Student: The target is FliS, a flagellar secretion chaperone from Arsenophonus, and the site lies along its helices.

Target sequence: MNSSTVETMYAQVDIESQILNASPYQLVQILYKEALSALKRAVIFVEQNNIQQKNNAISKAIAIIGEGLNGGIDREKGGEIGENMALLYDYMIRELLHASLHNDVDRIQHVIKLLTDSAQTWAQLNDPARKSNEQ

Starting minibinder: MTKKELIEKLKELGKAAKGKLFGGKPEELAAKAKEKKGDPEPRKKYEAAFEQYKKDKEAMEEFFSDENLSKLSEEELESLIEFYEEFLKNQ

Tutor: Every structure and binding effect here is computed, not measured. Replacements always name binder residues, and the partners they touch belong to the target.

Student: The first trial has F64V, Y84F and F87Y. Binder F64 rests on target L101, Y84 on L97, and F87 on I62 and L97. True or false: this costs binding.

Tutor: True, predicted binding falls sharply. No reliable pose emerges, so contacts cannot explain the loss.

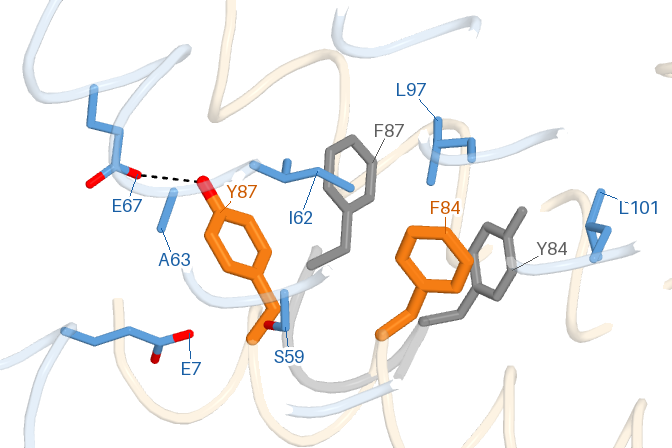
F87Y and Y84F, old side chains gray and new orange, with target residues including I62 and L97 in blue. These views use one predicted model apiece and draw its polar contacts as dashes; the text follows the consensus of the predictions, so the two can differ.

Student: Binder P42 grazes target E80, while F83 spreads over N55, I58, S59, I62, L97 and S100. Would swapping in P42K and F83L be an upgrade?

Tutor: Yes, a large predicted upgrade, and this becomes the parent sequence. K42 still only grazes target E80, L83 touches N55 and I58, and binder N90 reaches E67. Leucine may fit more easily, or removing proline may steady helix 3; the trial cannot separate them.

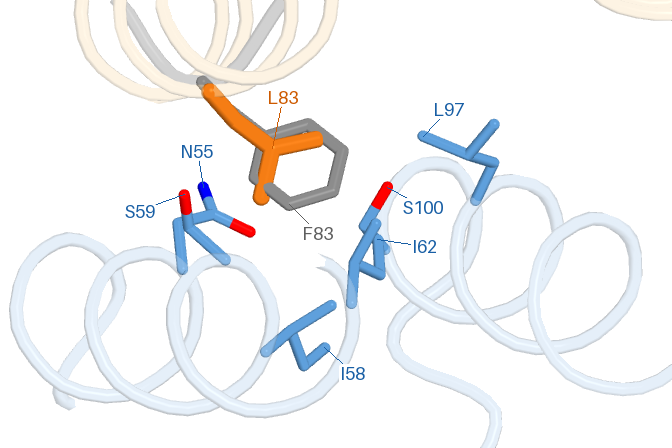
F83L beside target N55, I58, S59 and L97.

Student: Next come E76I, L80Y and N90R in helix 5. E76 touches target I51 and hydrogen-bonds to N103, L80 meets S100 and L101, and N90 meets E67. Would this bind less well than the parent sequence?

Tutor: No, it is predicted to bind better, and all three carry forward. In a shifted pose, I76 keeps target I51, while Y80 touches I51 and N55 and hydrogen-bonds to K54 and the S100 backbone. R90 meets G66 and I93 and forms a salt bridge with E67, a charge pairing that may contribute.

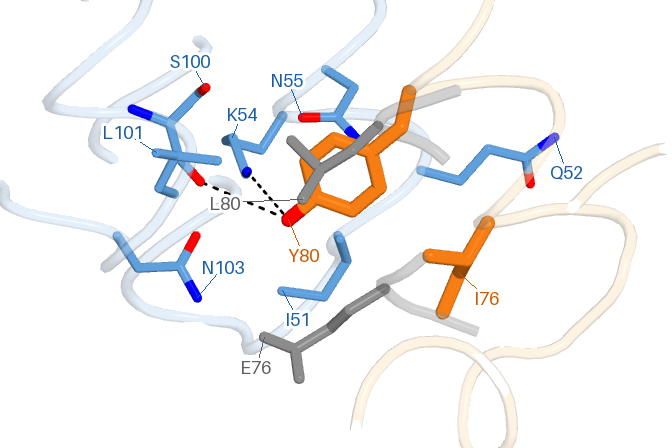
L80Y and E76I with target I51, K54, S100 and N103.

Student: Binder Y80 has those hydrogen bonds, L83 now touches target I58, S59 and L97, and Q91 hydrogen-bonds to R94. What do Y80F, L83I and Q91N do to affinity?

Tutor: They greatly reduce predicted affinity. F80 rests on target N55 and S100, I83 on S59 and I62, and N91 has no lasting partner. Binder R90 trades target E67 for D90. The lost hydrogen bonds may matter.

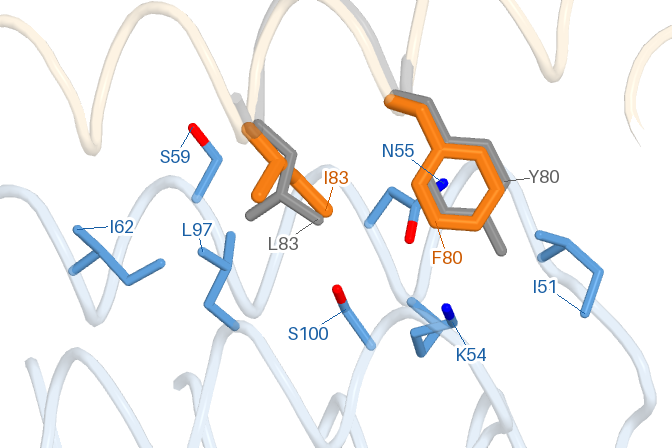
Y80F and L83I with target K54, N55, S59 and I62.

Student: Binder T2 has no steady contact, S79 touches target Q52 and hydrogen-bonds to N55, and F87 meets I93, R94 and L97. How would a binder carrying T2S, S79F and F87I fare?

Tutor: Likely far worse than the parent sequence. It docks differently, with F79 on target I81, M85, S118 and T121, and I87 on Y91 and L114. Perhaps the small serine's polar niche cannot hold a ring.

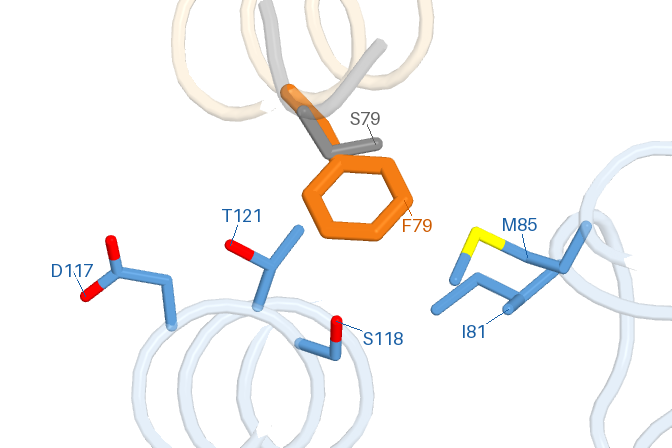
S79F with target I81, M85, S118 and T121, the old binder laid onto the new pose.

Student: Consider A59E, F63D, I76E and Y80L. A59 touches target H102, F63 touches L101, I76 touches I51, and Y80 bonds to K54 and S100. True or false: binding suffers.

Tutor: False, predicted binding improves, making this the parent sequence. The pose shifts, and D63 hydrogen-bonds to target H98 and H102 while keeping L101. E59 pairs with R107, though near the like-charged E95, and binder K32 pairs with E83. The restored E76 touches I51, and L80 touches S100 and L101. The new polar links plausibly outweigh those surrendered.

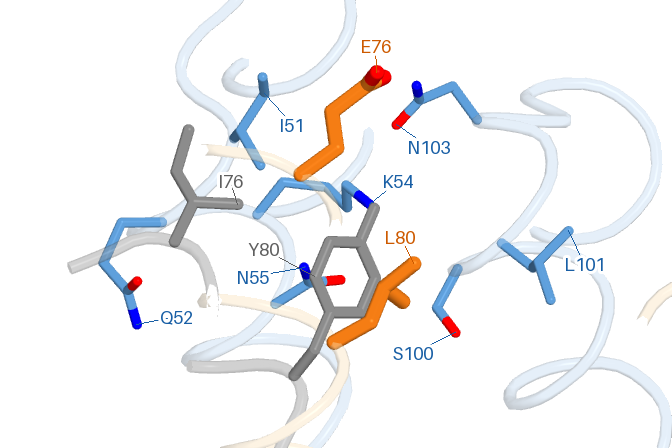
Y80L and I76E with target I51, K54, S100 and L101.

Student: Suppose we swap in D56W, E59S and D63N. These helix 3 acids engage target R94, R107 and the two histidines, respectively. Is that an upgrade?

Tutor: No, a steep predicted downgrade, without a dependable pose. Removing three acids facing a largely basic patch could be responsible, as could tryptophan's bulk.

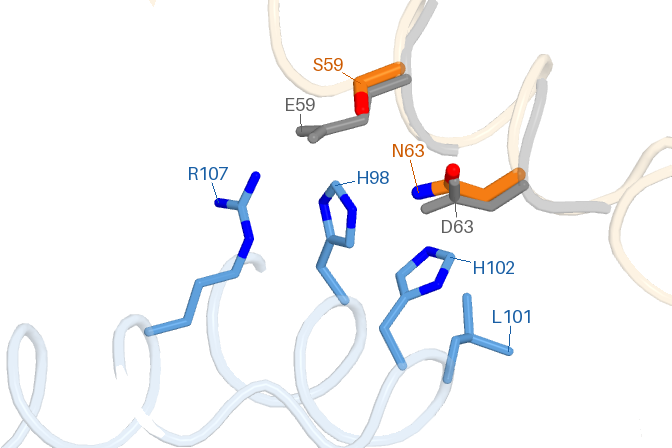
D63N and E59S with target H98, H102 and R107.

Student: Binder Y53 hydrogen-bonds to target D90 and R94, and E59 pairs with R107. Would a variant with Y53L and E59A bind less well?

Tutor: No, about as well in the prediction, so the parent sequence stays. L53 still leans on target R94, A59 brushes H98, and binder L83 gains L97. Those polar links look dispensable; at position 59, repulsion from target E95 may offset the salt bridge.

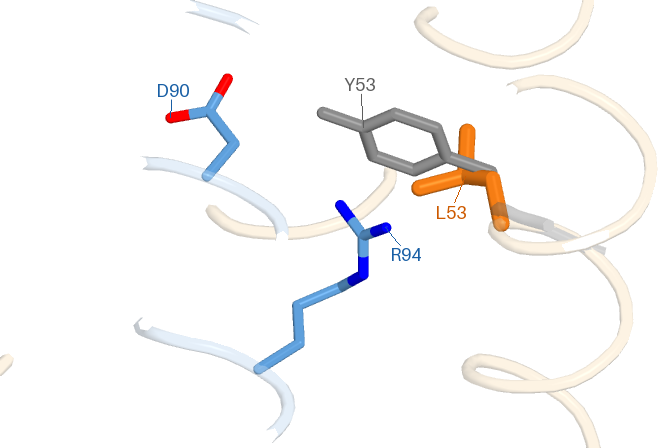
Y53L with target D90 and R94.

Student: What do L21Y, D56L, D63H and L69F do to affinity? L21 touches target L97, D56 pairs with R94, D63 bonds to the histidines, and L69 skims L101.

Tutor: Computed affinity drops steeply, and the pose is uncertain. Two acids disappear and two leucines become bulkier, so either charge or crowding might be responsible.

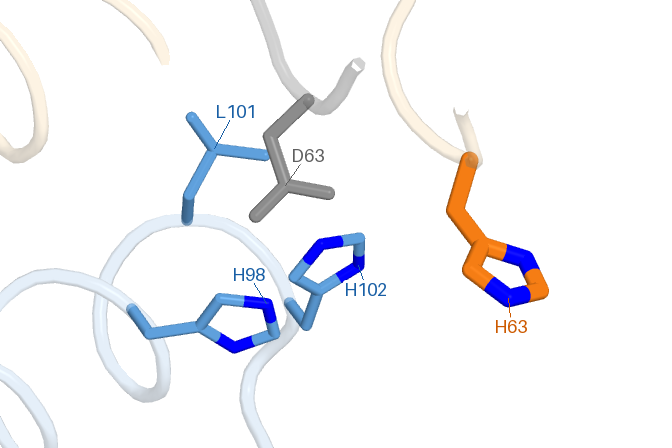
D63H with target H98, L101 and H102, the variant laid onto the earlier pose.

Student: Binder E12 lacks a steady partner, Y84 touches target L97, and F87 covers I62, I93 and L97. With E12K, Y84F and F87A, how would the binder fare?

Tutor: Likely much worse. K12 stays unengaged and F84 keeps target L97, but A87 scarcely reaches I62. Binder L21 and E75 also lose contacts. Uncovering the hydrophobic patch beneath F87 is a plausible cause.

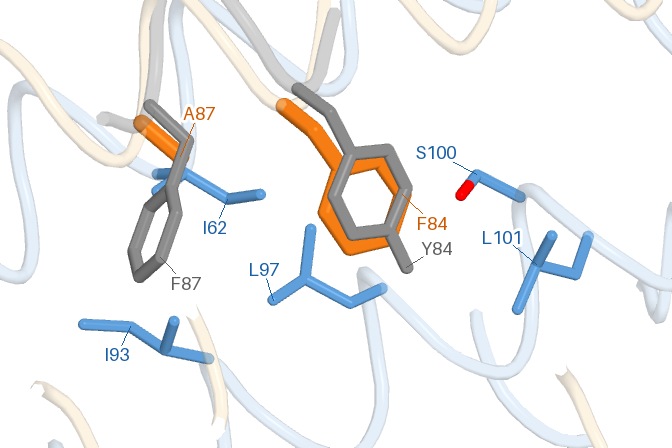
F87A and Y84F with target I62, I93 and L97.

Student: Binder L21 rests on target L97, L80 on S100 and L101, and L83 on S59. True or false: L21R, L80H and L83P cost binding.

Tutor: True, the predicted loss is large, with no trustworthy pose. Proline may disrupt helix 5, and arginine puts charge beside a hydrophobic partner.

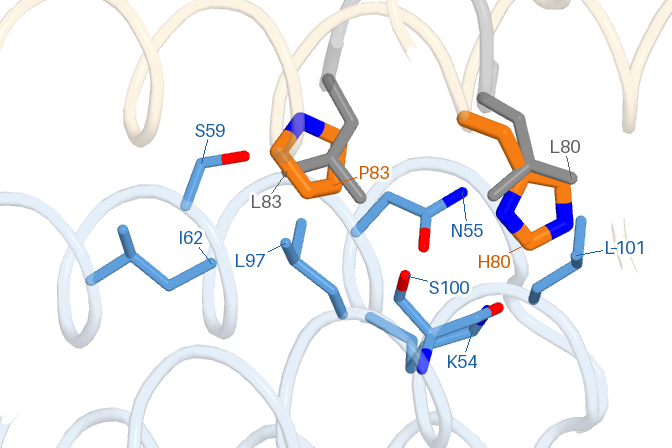
L83P and L80H with target S59, S100 and L101.

Student: Suppose instead we use L21M, E76S and L80Q, changing two of those leucines and the glutamate against target I51. An upgrade?

Tutor: No, a predicted wash, and it is not kept. M21 holds target L97, S76 grazes I51, and Q80 hydrogen-bonds to S100 while touching L101. Binder F64 loses L101, but L83 gains L97. Methionine and glutamine seem to preserve enough packing.

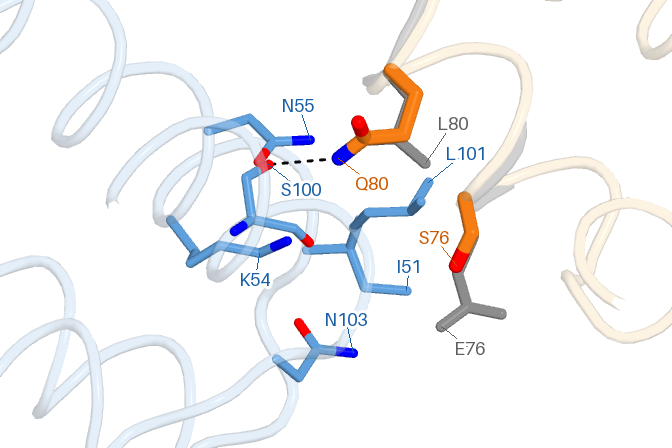
L80Q and E76S with target I51, S100 and L101.

Student: Binder K45 pairs with target E80 and bonds to N84, E59 pairs with R107, and R90 with E67. Would K45Y, E59Q and R90Y weaken binding?

Tutor: No, modelled binding is about equal, and the parent sequence stands. Y45 bonds to target N84 and touches L87, Q59 meets H98, and Y90 lies against E67. Packing may compensate for the missing salt bridges.

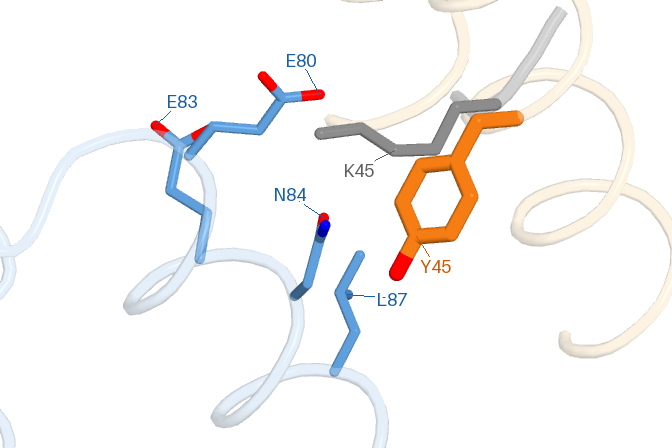
K45Y with target E80, N84 and L87.

Student: Binder D63 bonds to the target histidines, E82 bonds to Q52, and Y84 touches L97. What do D63P, E82P and Y84V do to affinity?

Tutor: They cut predicted affinity severely. The pose shifts, P63 touches target L101 and H102 without hydrogen bonds, P82 skims S59, and V84 hardly reaches L97. Prolines lack the backbone hydrogen that helices rely on, so both helices may distort.

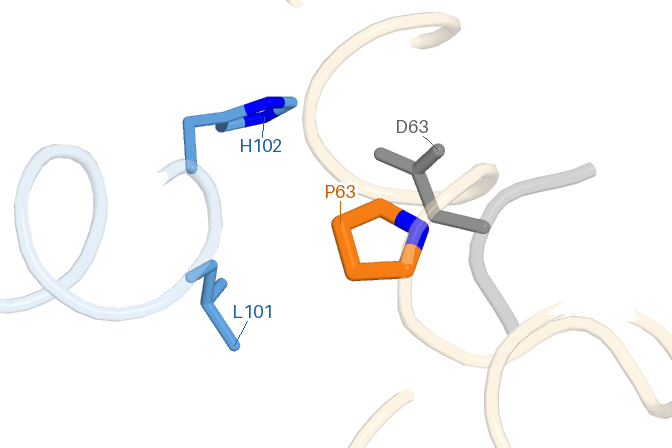
D63P with target L101 and H102, the old binder laid onto the new pose.

Student: Binder K25 forms a salt bridge with target D90, and Y53 bonds to D90 and R94. How would K25E with Y53F fare?

Tutor: Likely worse than the parent sequence. E25 puts negative charge beside target D90, and F53 only brushes R94. Since the Y53L variant tolerates losing the same hydrogen bonds, the charge reversal is the likelier cause.

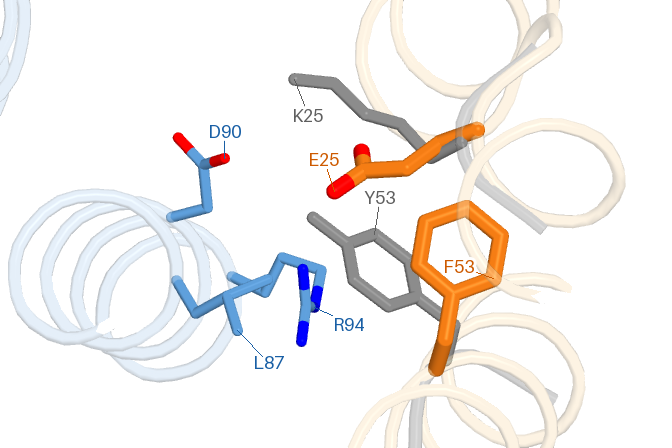
Y53F and K25E with target L87, D90 and R94.

Student: Take F22A, E59N, L80F and Y84V. F22 lies on target R94, E59 pairs with R107, L80 meets S100 and L101, and Y84 meets L97. True or false: binding is lost.

Tutor: True, much of it, by prediction. F80 keeps its partners, but A22, N59 and V84 have no steady ones, and binder K25 loses its salt bridge. Removing two aromatic rings probably leaves the interface underfilled.

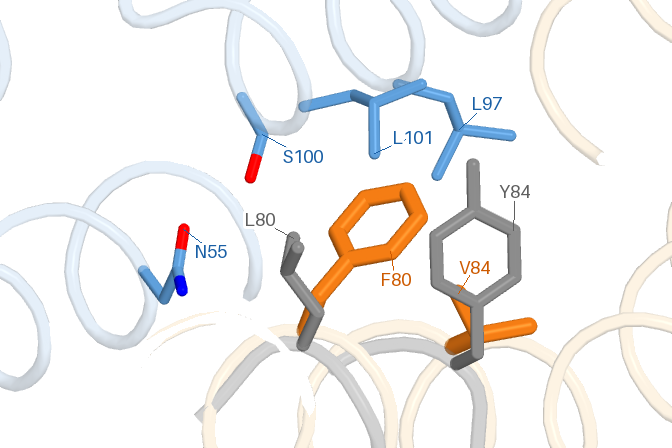
L80F and Y84V with target L97, S100 and L101.

Student: Binder L29 grazes target L87, D56 pairs with R94, E59 with R107, and F64 touches L101. Would L29F, D56H, E59S and F64V be an upgrade?

Tutor: No, a major predicted downgrade. F29 rests on target L87, and H56 on Y91 and R94 without a salt bridge. S59 and V64 merely skim H98 and L101, respectively. Other variants tolerate losing E59, which points tentatively toward positions 56 and 64.

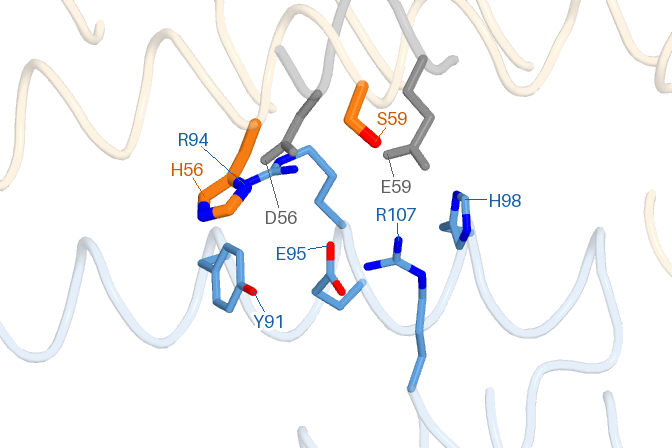
D56H and E59S with target Y91, R94, H98 and R107.

Student: Binder F22 lies on target R94, and loop residue L72 brushes L101. Would F22W with L72M bind less well?

Tutor: Yes, weaker binding is expected. W22 keeps target R94 and M72 settles against L101, while binder L21 moves from L97 to R94 and E75 loses I51. With contacts both gained and lost, the cause is unclear.

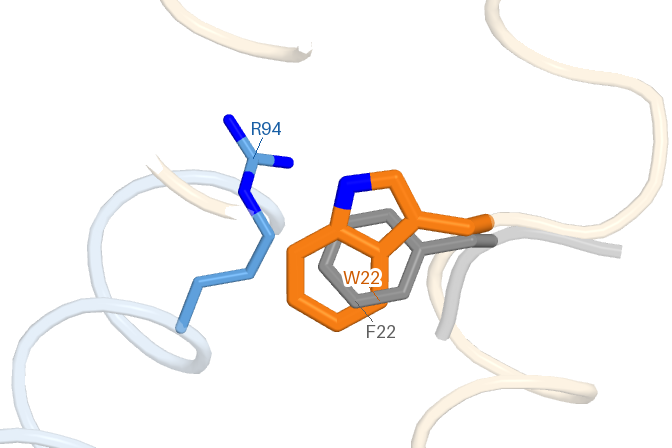
F22W with target R94.

Student: Binder K42 now pairs with target E80, D63 bonds to the histidines, and E82 bonds to Q52. What do K42Y, D63Q and E82Y do to affinity?

Tutor: They lower computed affinity greatly. Y42 touches target E80, Y82 grazes N56, and Q63 still bonds to both histidines. Those bonds alone seem insufficient; the lost charges or the link to target Q52 may matter.

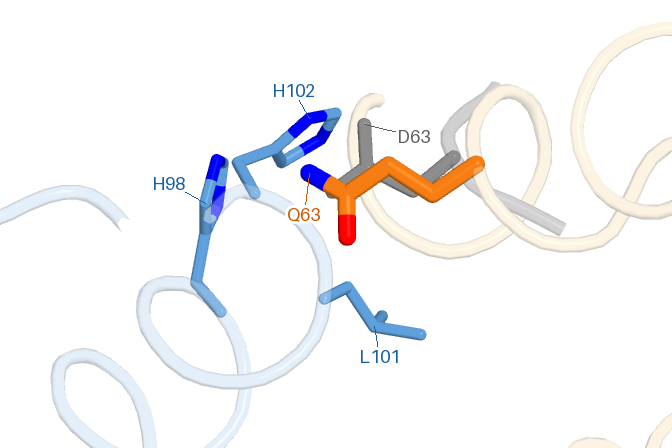
D63Q with target H98, L101 and H102.

Student: Which design ranks highest overall?

Tutor: The parent sequence from the sixth trial, predicted to bind far better than the start. It carries P42K, A59E, F63D, F83L and N90R.

Final sequence: MTKKELIEKLKELGKAAKGKLFGGKPEELAAKAKEKKGDPEKRKKYEAAFEQYKKDKEEMEEDFSDENLSKLSEEELESLIELYEEFLKRQ

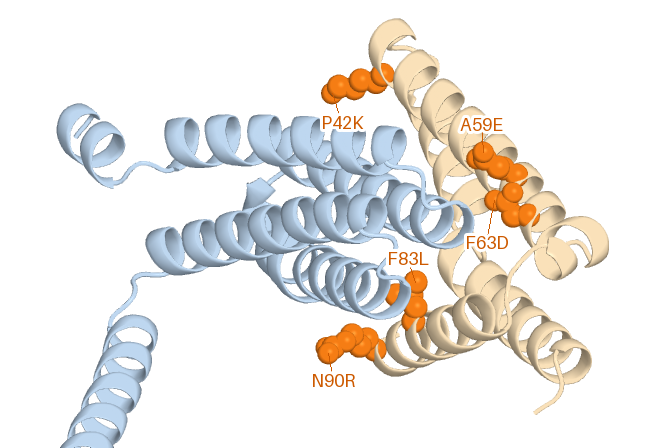
The final complex, target pale blue and binder pale orange, with side chains that differ from the start as orange spheres.

Student: What does this target want from a binder?

Tutor: The predictions favor hydrophobic cover over target I62, I93, L97 and L101, supplied by binder L21, F64, L80, Y84 and F87, with leucine at 83 and F22 against target R94. Around that, they favor matched polar groups: binder K25 facing target D90, D56 facing R94, D63 facing H98 and H102, and S79 and E82 near Q52.

Binder positions 45, 59, 76, 80 and 90 appear more forgiving. Because replacements come in groups, individual roles remain inferences, but the predictions argue against adding helical prolines, shrinking the aromatics at 22, 64, 84 and 87, removing the acids at 56 and 63, or placing an acid beside target D90.